# Designing a nanobody against a Nocardia recombinase domain

The target was a resolvase/invertase-type recombinase catalytic domain-containing protein from Nocardia.

Target sequence: MTRPYMAPRPLGSSLPKAVGYLRLELSGSAWEREELALLELAGQHRYDLVKTLRIGPQVWEPVSRLLIVVRRMGAEAVVTPTLDHVGAPEEVQRVCHLIVGSPGLILPRLNSFGGGR

Starting nanobody, numbered sequentially along the chain: QVQLQESGGGLVQAGGSLRLSCAASGGTFSFDIMGWFRQAPGKEREFVAASTGSSGSTYYADSVRGRFTISRDNAKNTVYLEMNSLKPEDTAVYYCAAADVVSYPVGSRDDYDFWGQGTQVTVSS

Here is the predicted structure of the unmutated complex.
Amino acid sequence: MTRPYMAPRPLGSSLPKAVGYLRLELSGSAWEREELALLELAGQHRYDLVKTLRIGPQVWEPVSRLLIVVRRMGAEAVVTPTLDHVGAPEEVQRVCHLIVGSPGLILPRLNSFGGGR
Amino acid sequence: QVQLQESGGGLVQAGGSLRLSCAASGGTFSFDIMGWFRQAPGKEREFVAASTGSSGSTYYADSVRGRFTISRDNAKNTVYLEMNSLKPEDTAVYYCAAADVVSYPVGSRDDYDFWGQGTQVTVSS
Repeated sequence: MTRPYMAPRPLGSSLPKAVGYLRLELSGSAWEREELALLELAGQHRYDLVKTLRIGPQVWEPVSRLLIVVRRMGAEAVVTPTLDHVGAPEEVQRVCHLIVGSPGLILPRLNSFGGGR
Repeated sequence: QVQLQESGGGLVQAGGSLRLSCAASGGTFSFDIMGWFRQAPGKEREFVAASTGSSGSTYYADSVRGRFTISRDNAKNTVYLEMNSLKPEDTAVYYCAAADVVSYPVGSRDDYDFWGQGTQVTVSS
């Protein structure tokens, strides 16, 4: 699938950023539908979904890798279809909010000592 | 801060060969995937080839399979594209691309976070 190169995002989005997260071994054939649903979910919670990661089973430590992207993008939330995709939600919550599509949950960022904001 | 710099482009006769290089610089990094896209005049940027980090998996667009070979030197943070049996249809600006995490399927340009400035490849008939 090729996305239009000349279709830019709205200029100067003021919404906080989110990163979508799918483990393909869990999504199976539904991954395209789930990716669209994450876009809707982020919008419902007033996040700008700037990227969705579709992680294959061969990628080790997938949540650690997700968090590299979250930090690089300056994202404030991760959106994912179910908790099964992330495993231990606390790893995500130490860095940002976690928004789960089913069951509809918002797991807020945990307070961290010395983080500075 | 992280920069990708392509080199090796130029003018070549049809049937000829070129080798492109892309070196990553400007900080500490470990890309899970590096690869190449190209854009011909009037066309959309399209996937050419990619190589994953330590696993060494390679991926090719159908239009270049068998003629192009991607390789990677992780010690130098460099990816190479050996282009053989070049055709006029291969004429394009070739862009190096990289991402911290590989997403599947591999060929979507929106999944790559870092891009070079591009190098021109021109294949004359």

All structures and binding effects described here were computed, not measured.

## Round 1: D32S

Replacing the nanobody's Asp32 with serine in CDR1 made predicted binding much weaker. The aspartate had formed a salt bridge with Arg65 on a target helix, and the variant could not be placed reliably on the target. Serine is short and uncharged, so the missing charge pair was a plausible cause. The starting nanobody remained the best design so far.

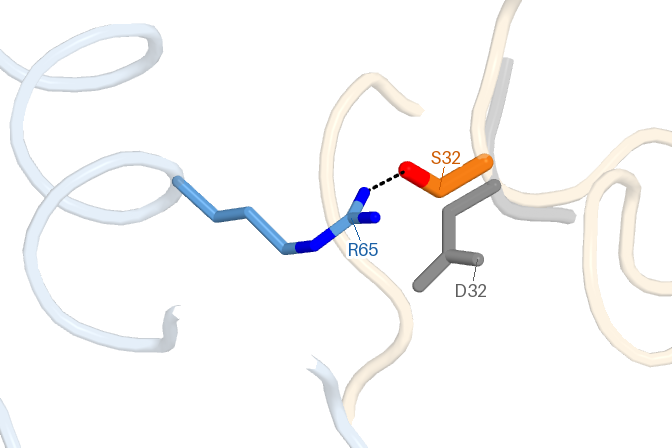
D32S is shown near target Arg65, with the old side chain gray, the new one orange and target residues blue. In every panel, a dashed line is a polar contact in that particular model; only those that persist from model to model count as bonds in the text.

## Round 2: P105Q

P105Q, in CDR3, brought a large predicted loss and was discarded. Pro105 had rested against the target's Trp31, whereas the glutamine variant had no dependable binding position. Proline offers a compact nonpolar ring to an aromatic surface and also restricts the backbone. A flexible, polar glutamine probably supplied neither benefit.

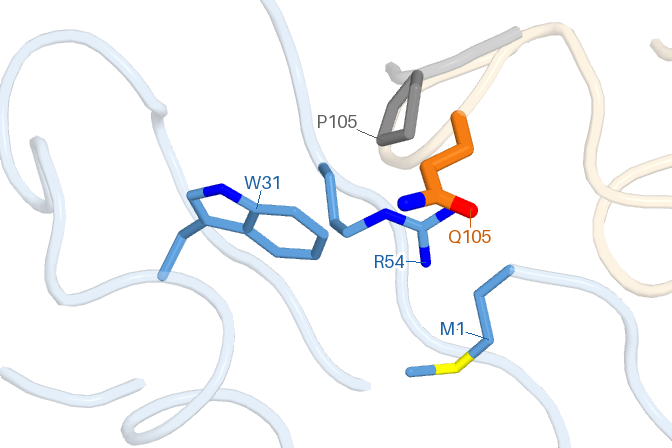
P105Q is overlaid on the earlier design's pose, with target Met1, Trp31 and Arg54.

## Round 3: D100L

With D100L, the modelled interface deteriorated sharply. Asp100 in CDR3 had lain against target Ile68 and paired with the charge of target Arg72. Leucine might suit the isoleucine, but it cannot form a salt bridge, and no convincing complex emerged. This suggested that charge mattered more here than extra nonpolar surface, and the aspartate stayed.

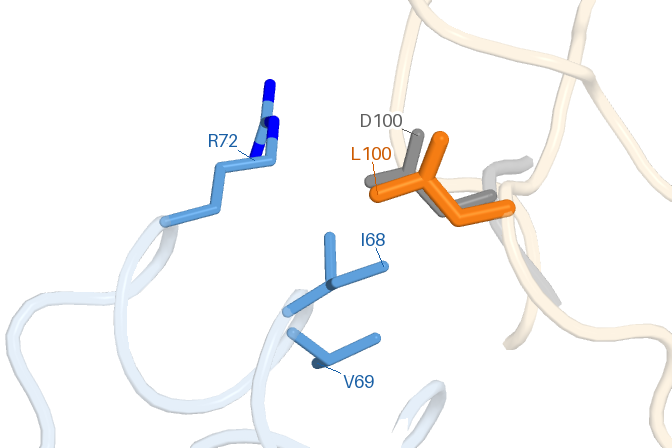
D100L is shown with target Ile68, Val69 and Arg72.

## Round 4: Y112F

The CDR3 replacement Y112F gave stronger predicted binding and became the best design so far. Tyrosine and phenylalanine both only grazed the target's Lys51, so direct contacts did not explain the gain. Removing the hydroxyl while keeping the ring may have helped the loop settle against the rest of the nanobody.

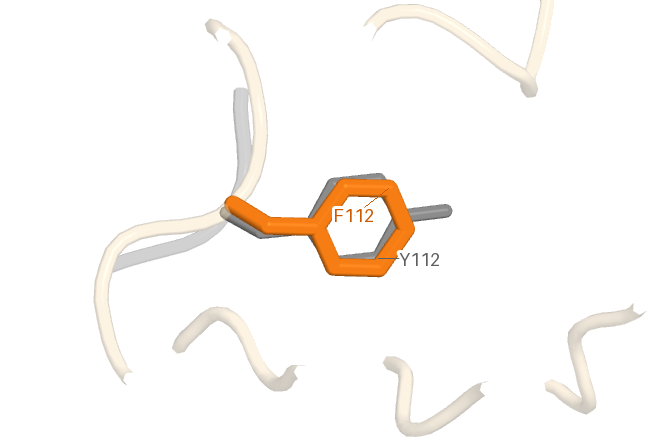
Y112F is shown with no target residue close enough to be drawn.

## Round 5: D110R

Predicted binding was essentially unchanged by D110R. Like the aspartate before it, the arginine at this CDR3 position made only glancing contact with target Lys51. Reversing a charge can matter greatly beside a charged partner, but neither side chain appeared closely engaged in this setting. The replacement was not carried forward.

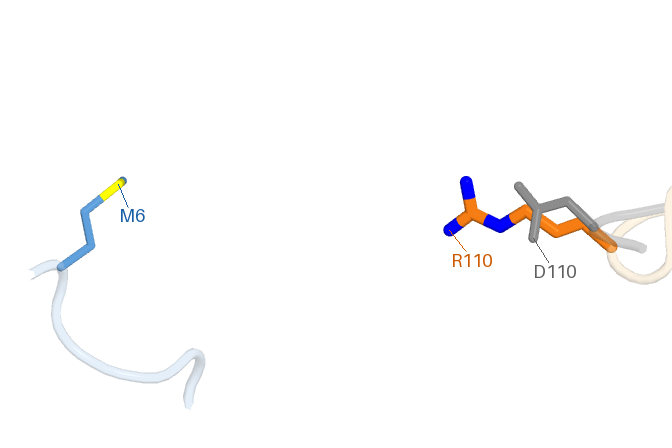
D110R is shown with target Met6.

## Round 6: F114Y

F114Y reduced predicted binding, so Phe114 was retained in CDR3. Either ring lay against target Arg72, but the surrounding contacts changed. The nanobody's Asp113 gained packing and a salt bridge with Arg72 while ceasing to pack against target Lys51. Its Asp100 also lost packing with Arg72, and its Val101 with target Val69. The added hydroxyl apparently disturbed the neighboring fit more than the new salt bridge could repay.

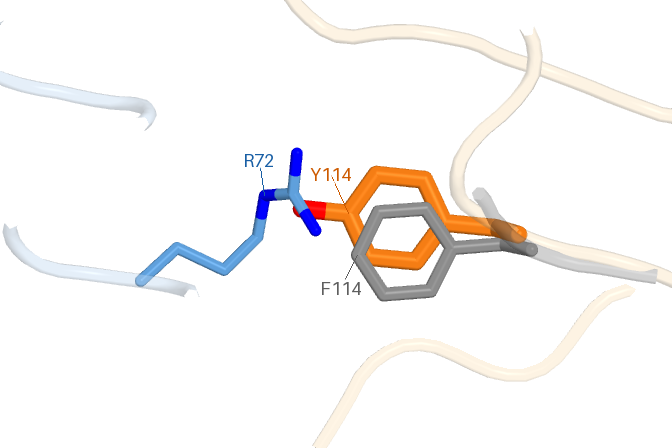
F114Y is shown beside target Arg72.

## Round 7: S103T/P105S/D110E/D113E

The CDR3 combination S103T/P105S/D110E/D113E produced a large predicted loss and was dropped. Ser103 had packed against target Arg54 and hydrogen-bonded to its backbone, and Pro105 had met target Trp31. Asp113 had touched target Lys51 and Met73, forming a salt bridge with the lysine, which Asp110 only brushed.

The variant lacked a credible binding arrangement. Losing the proline was a reasonable suspect after round 2, but threonine's branch or the longer acids could also have contributed.

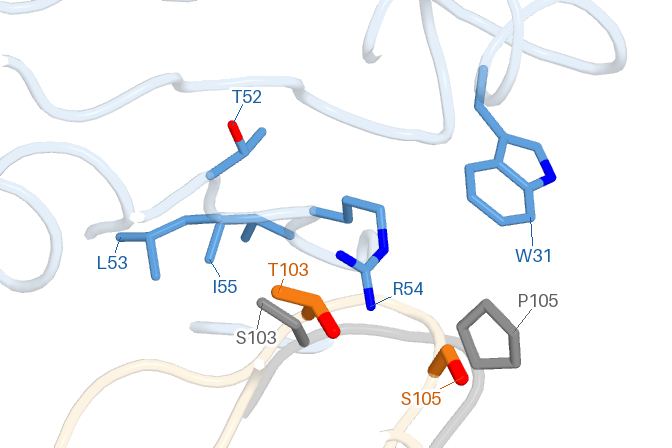
S103T and P105S are overlaid on the earlier design's pose, with target Trp31, Thr52, Leu53, Arg54 and Ile55.

## Round 8: D32E/S103T/D110E/F112Y

Predicted binding was far weaker with D32E/S103T/D110E/F112Y, and none of these was kept. Beforehand, Asp32 had paired with target Arg65, Ser103 had bonded to the backbone of target Arg54, and Asp110 and Phe112 had skimmed target Lys51. Afterward, the nanobody's placement was too uncertain to assign contacts.

Each replacement was chemically mild, although F112Y undid an earlier gain. Threonine might have crowded the target strand, but its effect was not tested alone.

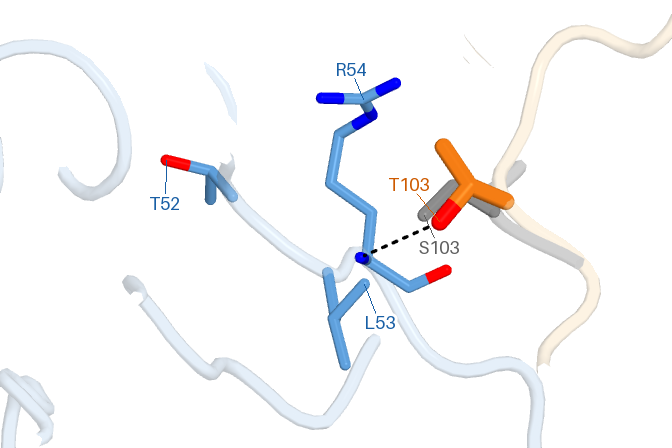
S103T is shown with target Thr52, Leu53 and Arg54.

## Round 9: F112G

The modelled interface deteriorated with F112G, and phenylalanine stayed. Its faint contact with target Lys51 disappeared and the nanobody shifted. Arg109 in CDR3 now reached target Trp31 and Arg54 and formed a salt bridge with target Glu35, yet these additions did not compensate. Glycine removes the ring and frees the backbone, so this result, together with round 4, suggested that Phe112 supported the loop's shape.

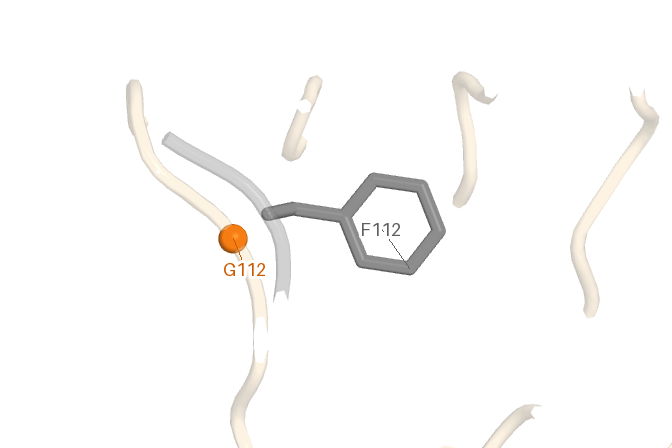
F112G is shown with no target residue near enough to appear.

## Round 10: S54L

S54L, in CDR2, made no appreciable difference to predicted binding and was not adopted. The nanobody's Ser54 had been at the very edge of contact with target Arg65, and leucine remained there. A larger hydrophobic side chain generally helps when it has a surface to bury against, and this one seemed to find little.

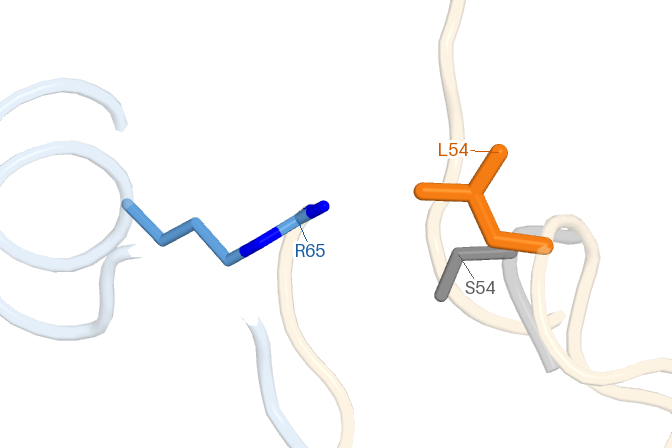
The nanobody's S54L is shown near target Arg65.

## Round 11: F29S/S103A/Y104R/D110E

F29S/S103A/Y104R/D110E greatly reduced predicted binding and was set aside. Tyr104 in CDR3 had hydrogen-bonded with target Arg54, including backbone to backbone, packed against target Gly56 and Gln58, and bonded to that glutamine. Ser103 had also engaged Arg54, while Phe29 in CDR1 and Asp110 had lightly touched target Arg72 and Lys51, respectively.

No reliable complex was obtained. Alanine lacks serine's hydroxyl, and an arginine near the target's own Arg54 could be repelled, but the individual effects could not be separated.

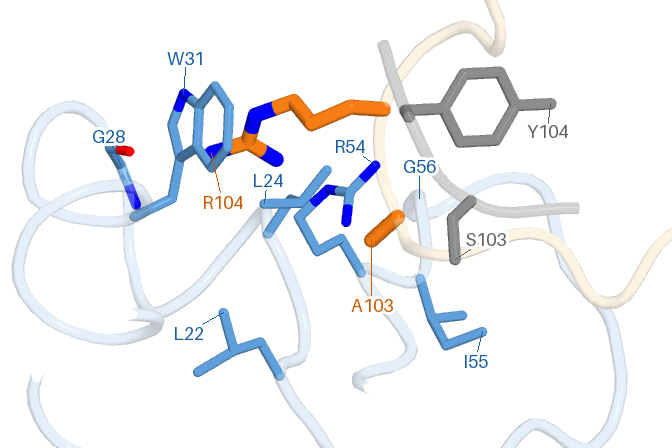
Y104R and S103A are overlaid on the earlier design's pose, with target Leu22, Leu24, Gly28, Trp31, Arg54, Ile55 and Gly56.

## Round 12: D100E

D100E yielded a predicted gain and joined Phe112 in the best design so far. Glutamate preserved the salt bridge and packing with target Arg72, although it gave up aspartate's contact with target Ile68. The nanobody shifted, bringing its Val101 against target Ile55 and its Asp113 against Arg72, while its Asp110 gained a backbone hydrogen bond with target Lys51. The extra methylene probably let the charge pair persist in a position that suited the rest of CDR3 better.

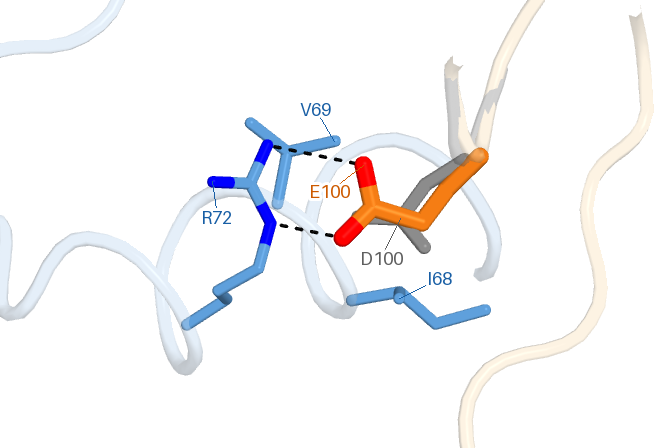
D100E is shown with target Ile68, Val69 and Arg72.

## Round 13: E100Y

Predicted binding fell steeply with E100Y, leaving glutamate in place. Tyrosine packed against target Ile68 but lost both the packing and the salt bridge with target Arg72. In the shifted complex, the nanobody's Phe29 also met Ile68 and its Tyr104 reached target Leu24, while its Ser103 stopped packing against target Arg54. As with leucine in round 3, uncharged bulk seemed a poor substitute for an acid here.

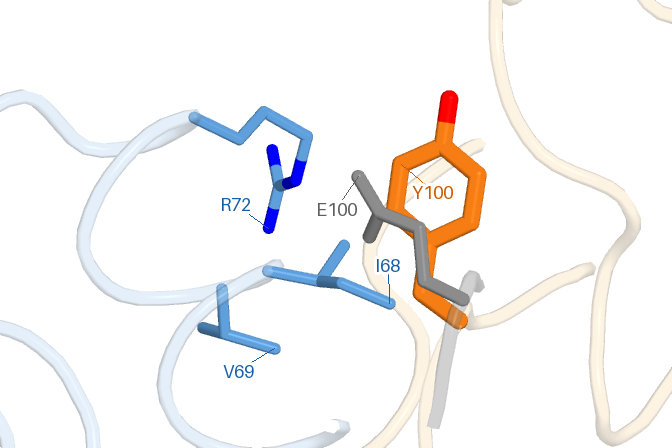
E100Y is shown with target Ile68, Val69 and Arg72.

## Round 14: D32E

On its own, D32E left predicted binding about level and was not retained. Asp32 no longer had a consistent target contact in the best design so far, and the longer glutamate restored the salt bridge with target Arg65. Tyr104 of the nanobody gained packing with target Leu24, but Val101 lost it with target Ile55. These changes may have offset one another, and the bridge seemed less important in this arrangement than round 1 had suggested.

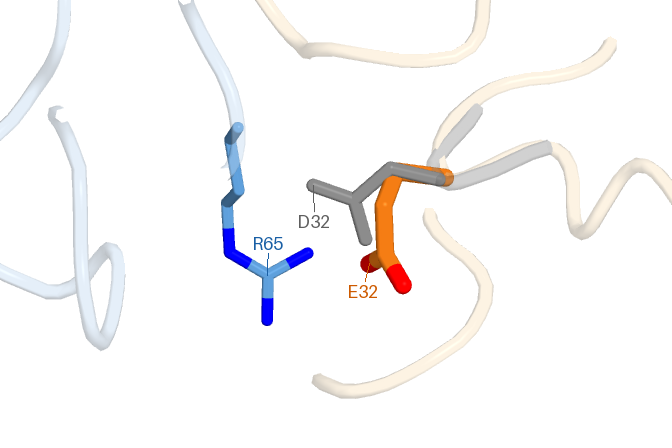
D32E is shown beside target Arg65.

## Round 15: D32E/Y104L/R109E/D110R

With D32E/Y104L/R109E/D110R, predicted binding improved, and the whole set was carried forward. Leu104 kept the backbone hydrogen bonds with target Arg54, exchanging tyrosine's contacts with target Gly56 and Gln58 for nonpolar packing against target Leu24. Arg110 preserved the backbone bond with target Lys51 and added a salt bridge with target Glu35, despite lying near the like charge of Arg54. Glu32 only brushed target Arg65, and position 109 had no lasting target contact before or after.

The leucine packing and new charge pair were plausible contributors, but no single replacement could be credited. D32E and D110R had each been neutral alone, the latter in an earlier design.

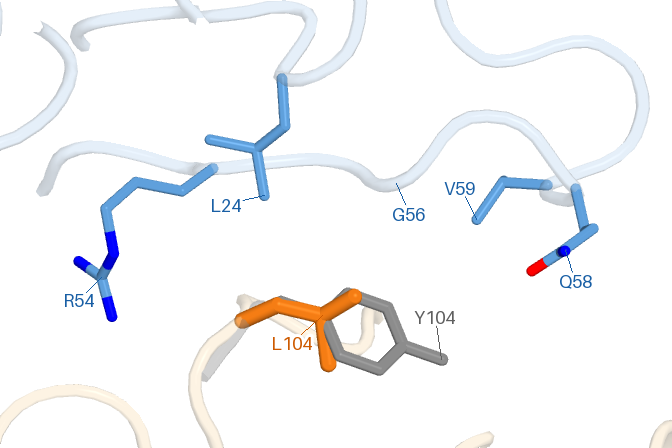
Y104L is shown with target Leu24, Arg54, Gly56, Gln58 and Val59.

## Round 16: E100D/L104Y/S108A/R110E

E100D/L104Y/S108A/R110E caused a large predicted loss and was discarded. Asp100 retained glutamate's contacts with target Ile68 and Arg72, including the salt bridge. Tyr104 kept the backbone bonds but traded target Leu24 for Gly56 and Gln58, while position 108 in CDR3 stayed out of steady contact.

Glu110 lost the bridge to target Glu35 and merely skimmed target Arg3, Met6 and Lys51. The nanobody's Asp111 took over the backbone bond with Lys51, and its Phe29 left Arg72. Undoing several features of the earlier gains probably explained the decline, though their shares were unresolved.

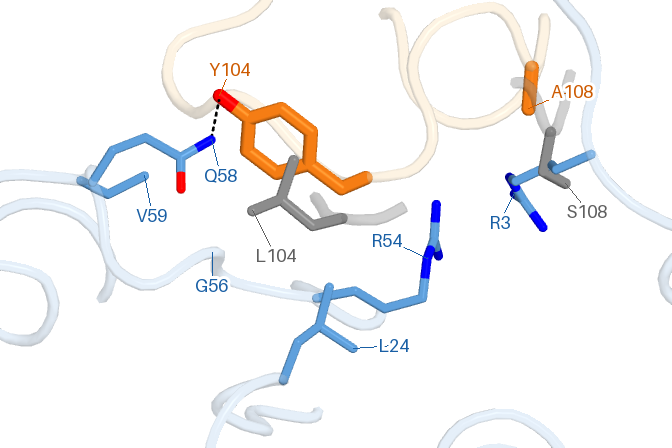
L104Y and S108A are shown with target Arg3, Leu24, Arg54, Gly56, Gln58 and Val59.

## What the predictions favored

The best design overall came from round 15 and carried D32E/D100E/Y104L/R109E/D110R/Y112F. Its predicted binding was much stronger than that of the starting nanobody, and its interface was modelled with confidence.

Final sequence: QVQLQESGGGLVQAGGSLRLSCAASGGTFSFEIMGWFRQAPGKEREFVAASTGSSGSTYYADSVRGRFTISRDNAKNTVYLEMNSLKPEDTAVYYCAAAEVVSLPVGSERDFDFWGQGTQVTVSS

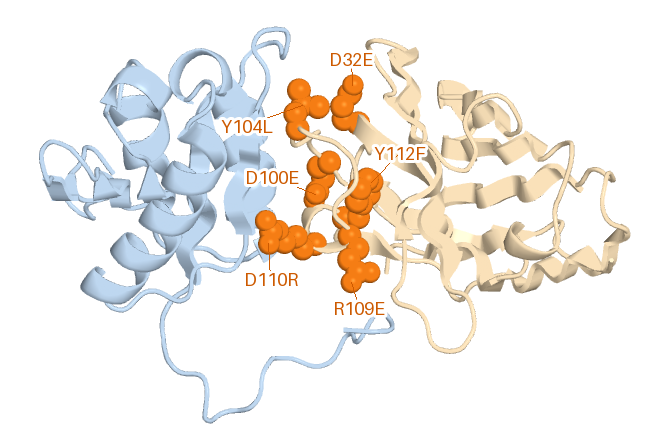
The whole final complex is shown with the target pale blue, the nanobody pale orange and side chains that differ from the start as orange spheres.

The predictions favored an interface carried mainly by CDR3, with acids facing the target's positive charges. An acid at nanobody position 100, preferably glutamate, paired with target Arg72, which also contacted the nanobody's Phe29 and Phe114. The nanobody's Asp111 paired with target Arg54, and its Asp113 with target Lys51 and Arg72. Arginine at 110 reached target Glu35, though its benefit was never isolated.

Along the target strand, the favored design used a small serine at 103 and the backbone at 104 to hydrogen-bond with Arg54. Nonpolar side chains completed the fit: Val101 against target Leu53, Ile55, Arg65 and Val69, Leu104 against target Leu24, and Pro105 against target Trp31. Phenylalanine was preferred at 112, probably as support for the loop.

The predictions argued against leucine or tyrosine at 100, glutamine at 105, glycine at 112, tyrosine at 112 or 114 and, at least in the starting design, serine at 32. New contacts offered little when they came at the expense of the packing around target Arg72 or the shape of CDR3.